# Reading a nanobody interface on an anti-sigma factor antagonist

The nanobody studied here covers a mostly helical surface of an anti-sigma factor antagonist from Gammaproteobacteria. The patch combines leucines and aromatic rings with polar and charged side chains.

Target sequence: MPVQVSPMDTKDQSIVVSVSGRFDYSVHKEFRNSYIDVNARSYRVDLSKAEYMDSSALGMLLLLKEHADKSSATINICHPQPMVRKVLEIANFNRFFKIS

Starting nanobody: EVQLVESGGGLVQPGGSLRLSCAASGFTFEPWVMSWVRQAPGKGLEWIGRIDHLGNTNYNPSLQSLVTISRDNSKNTLYLQMNSLRAEDTATYYCARDLGFPPGSYDYWGQGTTVTVSS

All structures and all gains or losses in binding are computed predictions that no measurement has confirmed. In each round, a script makes substitutions in the working design, the strongest predicted binder up to that point. Substitutions always belong to the nanobody, whose binding loops are CDR1, CDR2 and CDR3.

## The hydrophobic patch and its charged neighbours

What happens when W32E in CDR1 is combined with R97N in CDR3? The modelled interaction gets much weaker. In the starting nanobody, W32 lies against target L62 and L63, while R97 forms a salt bridge with target E66. The variant cannot be placed reliably, but putting an acid near E66 while removing both a large ring and a positive charge is plausibly costly.

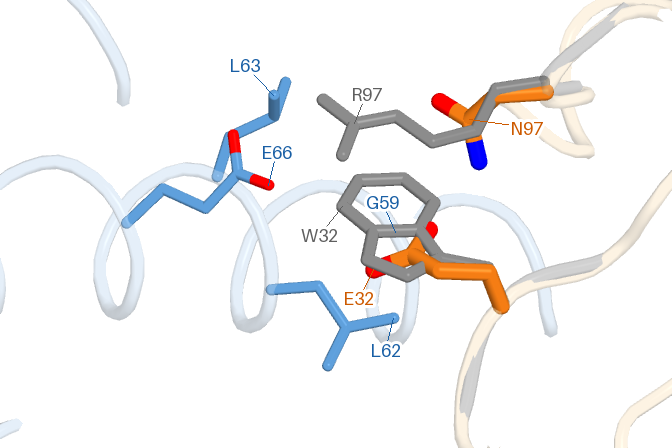
W32E and R97N are laid onto the earlier pose near target L62, L63 and E66, with old side chains gray, new ones orange and target residues blue. The close-ups each come from a single predicted structure, whose polar contacts are dashed; the text follows the consensus of the predictions, so the two can differ.

How about E30R in CDR1 with F101W in CDR3? This pair is computed to be strongly unfavorable, and no trustworthy complex emerges. Nanobody E30 normally pairs with target R95 and touches F96, while F101 nestles among target Y25, H28, S56 and M60. Arginine could repel R95 and tryptophan could crowd its site, though the effects cannot be separated.

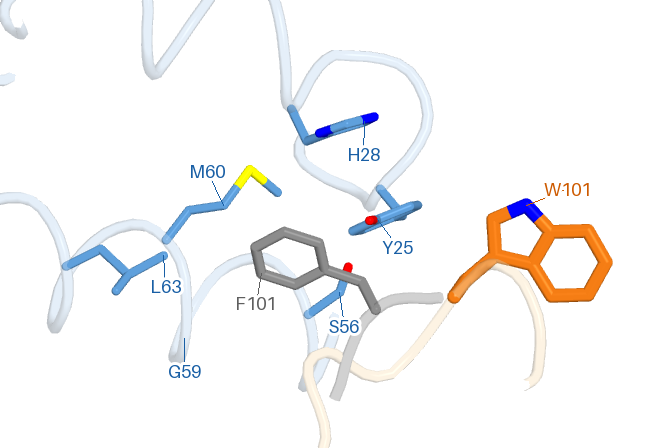
F101W is shown among target Y25, H28, S56 and M60.

## Around target A91, R95 and the leucines

What follows from E30D together with H53Y in CDR2? Predicted binding falls sharply. The original E30 reaches target R95, and H53 hydrogen bonds to the backbone of target A91. A shorter acid and a larger ring might disturb both contacts, but the variant's position is too uncertain to tell.

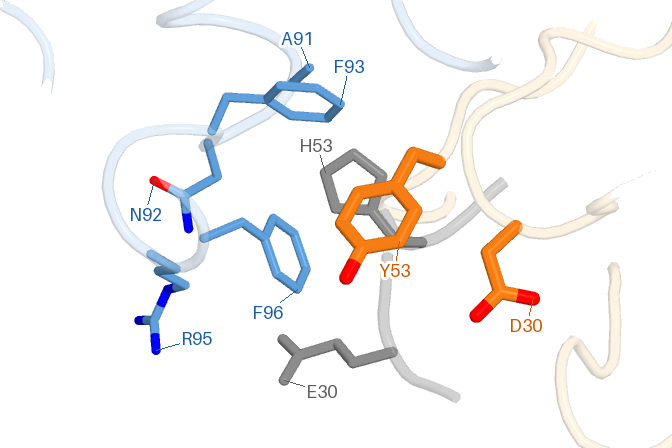
H53Y and E30D appear beside target A91, N92, R95 and F96.

And H53N on its own? The modelled interaction gets stronger, so N53 enters the working design. Asparagine keeps the hydrogen bond to the target A91 backbone while giving up histidine's packing there, and nanobody L54 now meets target I90. The smaller polar side chain may let CDR2 settle more comfortably.

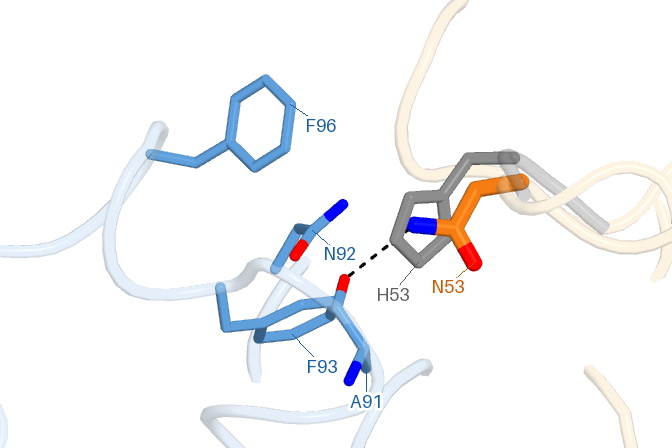
H53N is shown near target A91, N92 and F96.

What does W32Y do alongside L54D in CDR2? The combination is computed to be highly unfavorable. Before the change, W32 covers target L62 and L63, and L54 rests on target I90; afterwards there is no dependable arrangement to inspect. A smaller ring and a charged aspartate both offer less hydrophobic surface, which may explain the loss.

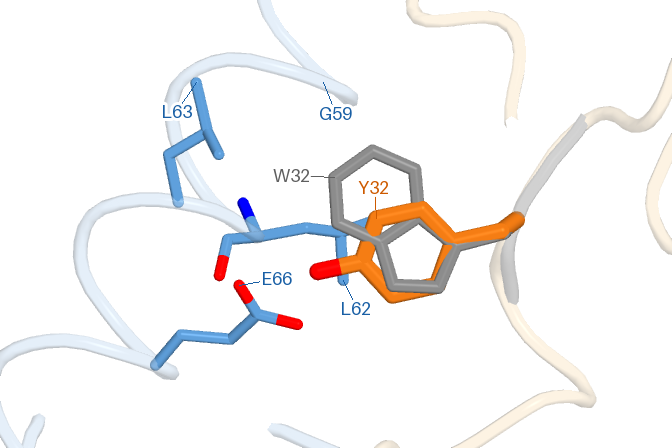
W32Y is overlaid on the earlier pose beside target L62, L63 and E66.

Suppose W32Y comes with the adjacent P31M instead? The modelled interaction again gets far weaker, with no reliable placement. Nanobody P31 normally fits against target L62 and F96, and flexible methionine lacks the ring by which proline restrains a loop. Tyrosine at 32 is common to both rounds, but it is never tested alone.

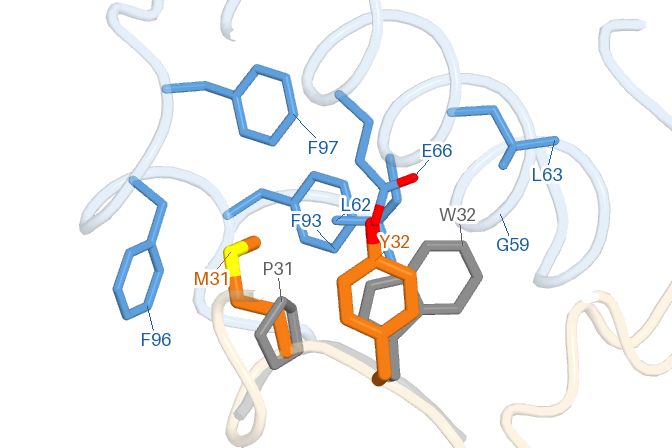
P31M and W32Y are drawn with target L62, L63, E66 and F96.

What does E30D do by itself? Predicted binding weakens. Aspartate still touches target F96 but loses the salt bridge to R95. It carries the same charge as glutamate on a side chain one carbon shorter, so reach appears to matter here as well as charge.

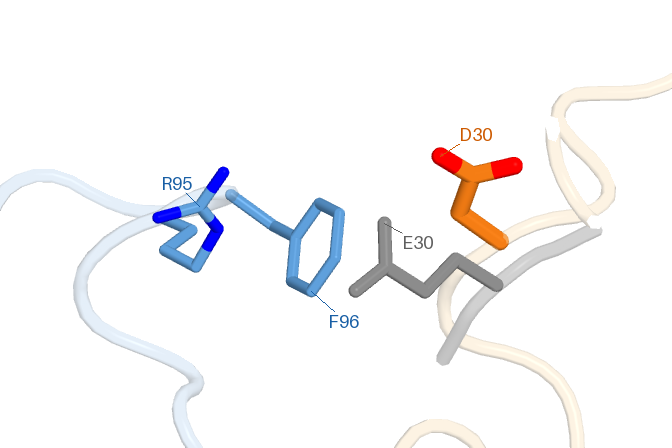
E30D is shown next to target R95 and F96.

How does the design respond to L54N in CDR2 plus P102R in CDR3? The pair is computed to be favorable, and both substitutions are carried forward. Where leucine leaned on target I90, N54 hydrogen bonds to that residue's backbone and to target N92. R102 preserves proline's contact with target Y25 and adds a hydrogen bond to it, while the backbone of nanobody G100 gains one to target S56. Better polar pairing is a likely cause, although neither substitution can take sole credit.

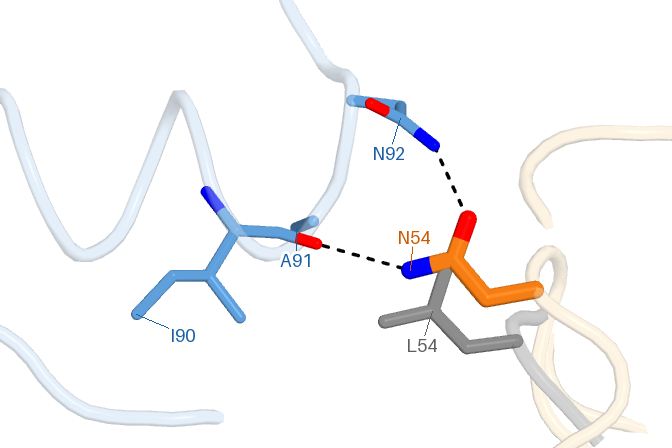
L54N appears beside target I90, A91 and N92.

What if the neighbouring position changes in the opposite direction, with N53L? The modelled interaction gets weaker, and N53 stays. Leucine touches target A91, but its side chain cannot make asparagine's hydrogen bond to the backbone. Histidine also made that bond, so the series suggests that this position suits a hydrogen-bonding group, preferably a compact one.

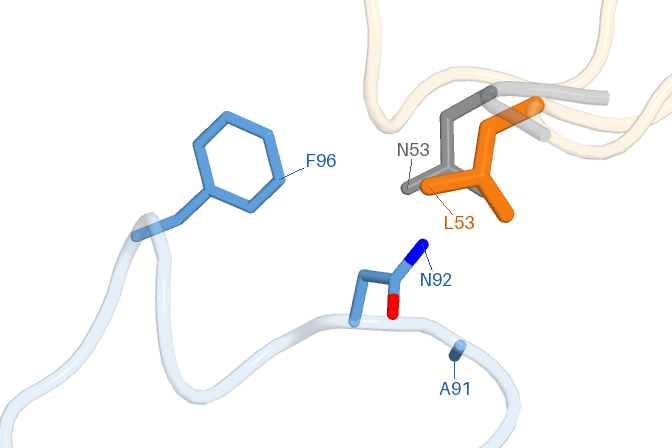
N53L is drawn with target A91, N92 and F96.

## CDR3 and the surface from target Y25 to L63

Where does E30D lead when paired with D107S in CDR3? It leads to a large drop in predicted binding and an unresolved complex. Nanobody D107 only grazes target L63, whereas E30 holds the salt bridge to target R95. Aspartate at 30 is already unfavorable alone, but the contacts do not explain why this pair fares so poorly.

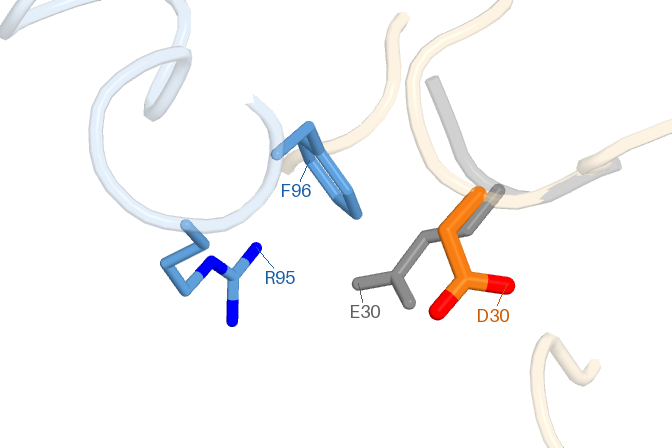
E30D is viewed with target R95 and F96.

Does L99I, which moves a branch point within a CDR3 side chain, make a difference? The modelled interaction is about unchanged, and the working design keeps leucine. L99 sits against target L63, while isoleucine merely brushes target G59, and the bond from nanobody G100 to target S56 disappears. These contacts may contribute little, or something unseen may offset their loss.

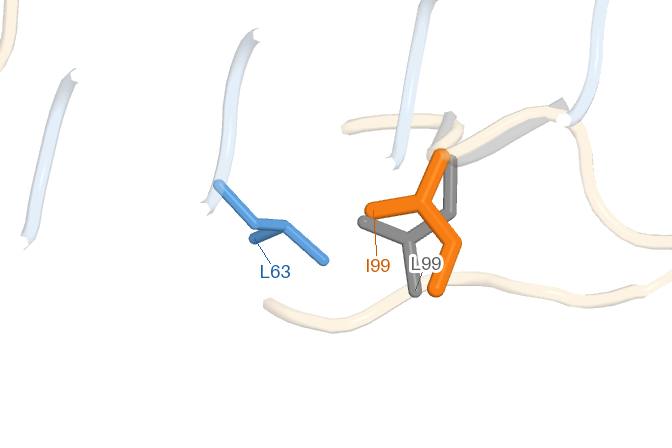
L99I is shown beside target L63.

What comes of W32K in CDR1 with R102L in CDR3? Together they are computed to be very unfavorable, leaving no credible binding geometry. W32 had been touching target L62, L63 and E66, and R102 had been hydrogen bonding to target Y25. Lysine might pair with E66 but lacks tryptophan's broad face, and leucine cannot supply the hydrogen bond. Either loss could contribute.

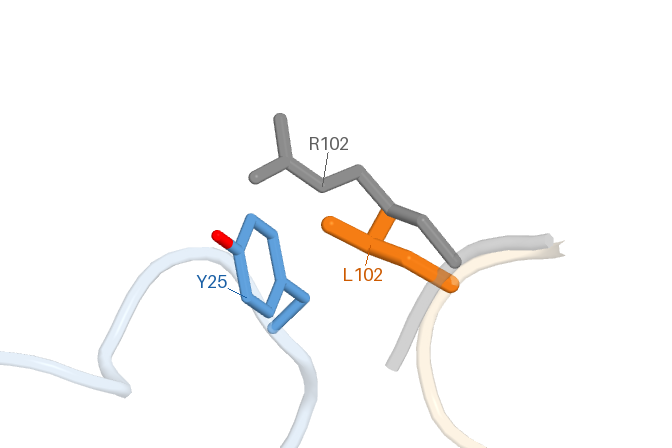
R102L is superimposed on the earlier pose next to target Y25.

How do N56R in CDR2 and G100Q in CDR3 fare? The modelled interaction gets much stronger, and both join the working design. Glycine's backbone bond to target S56 gives way to a glutamine lying against target S55. Nanobody position 56 has no lasting target contact before or after. Glutamine may fill unused space, but the contacts hardly account for so large a gain, and a role for arginine cannot be excluded.

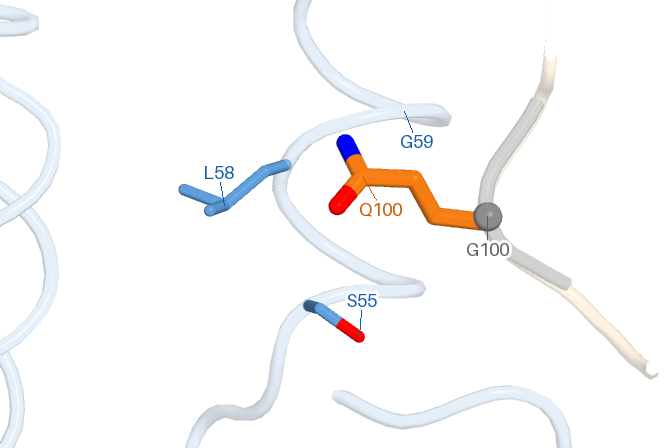
G100Q is drawn near target S55, L58 and G59.

What about F101L with D107S, both in CDR3? Expected binding becomes far weaker, and the nanobody's position is uncertain. In the working design, F101 spans target Y25, S56, G59 and M60, while D107 just skims target L63. Losing the aromatic ring is the more obvious explanation, yet D107S also appears in an earlier large loss and is never isolated.

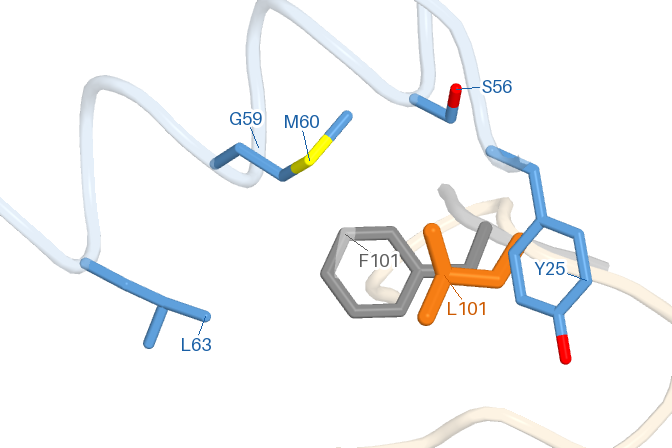
F101L is shown among target Y25, S56, G59 and M60.

## The surface from target I90 to F96

What is the effect of P31V alone in CDR1? It is computed to be strongly unfavorable. Valine touches target L62 and F96 just as proline does, but its neighbours suffer: nanobody E30 loses target R95 and F96, and W32 loses target E66. Proline probably holds the loop in a shape that positions the residues on either side.

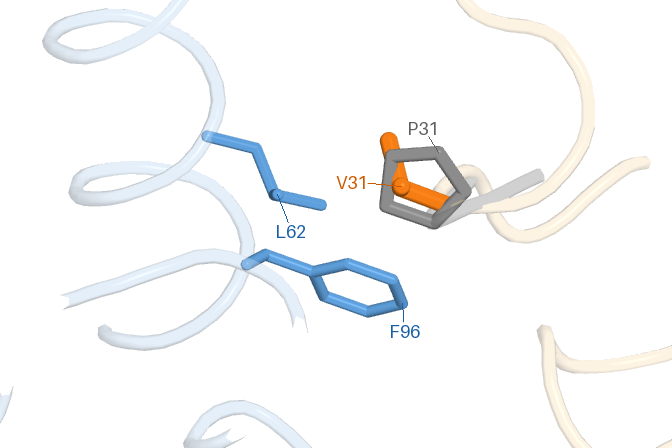
P31V appears with target L62 and F96.

And N54Q in CDR2 combined with Q100L in CDR3? Predicted binding stays roughly level, so neither is adopted. Q54 retains the hydrogen bond to the target I90 backbone and still touches N92, though without bonding to it. Nanobody R56 gains its own bond to that backbone, and L100 meets target S55 as glutamine did. Both positions may be tolerant, or opposing effects may cancel.

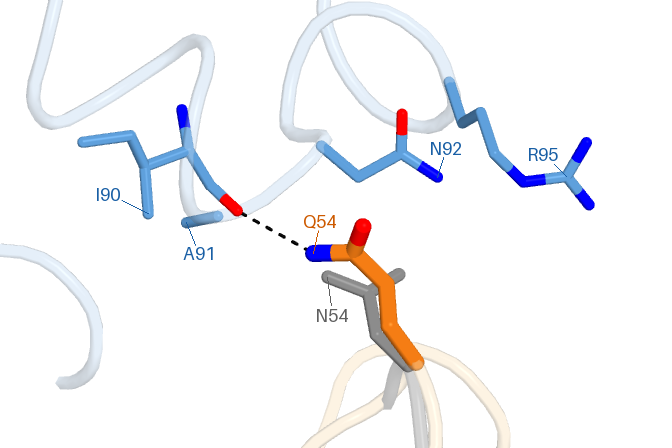
N54Q is shown near target I90, A91 and N92.

## The interface as a whole

The best design overall carries H53N, L54N, N56R, G100Q and P102R. Its predicted binding is far stronger than that of the starting nanobody, and its interface is modelled with confidence.

Final sequence: EVQLVESGGGLVQPGGSLRLSCAASGFTFEPWVMSWVRQAPGKGLEWIGRIDNNGRTNYNPSLQSLVTISRDNSKNTLYLQMNSLRAEDTATYYCARDLQFRPGSYDYWGQGTTVTVSS

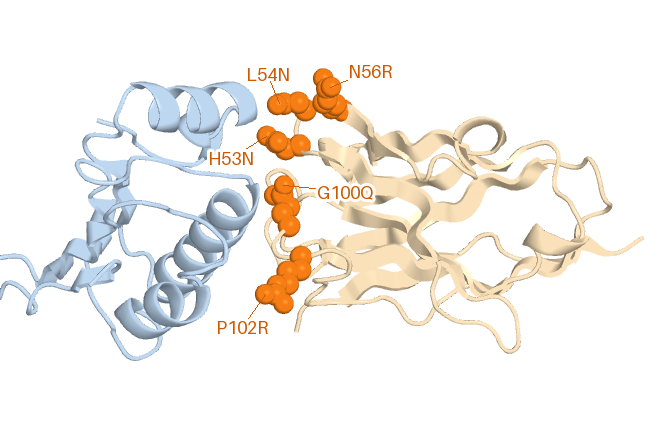
The whole final complex shows the target in pale blue and the nanobody in pale orange, with side chains that differ from the start as orange spheres.

In CDR1, the predictions favor an acid long enough to reach target R95 (E30), a loop-shaping proline against target L62 and F96 (P31), and a broad aromatic face over target L62 and L63 (W32). In CDR2, they favor polar side chains that hydrogen bond to the target backbone: a compact asparagine at 53 for A91 and an amide at 54 for I90.

In CDR3, the favored design has positive R97 opposite target E66, aromatic F101 between target Y25 and M60, and R102 against Y25, although its earlier hydrogen bond is absent from the final model. Position 99 accepts leucine or isoleucine. A side chain at 100 that reaches target S55 is favored in company with R56 in CDR2.

The clearest things to avoid, each computed to be unfavorable alone, are a shorter acid at 30, valine in place of proline at 31, and a nonpolar side chain at 53. The predictions also argue against replacing W32, R97, F101 or D107, though that evidence comes only from paired substitutions.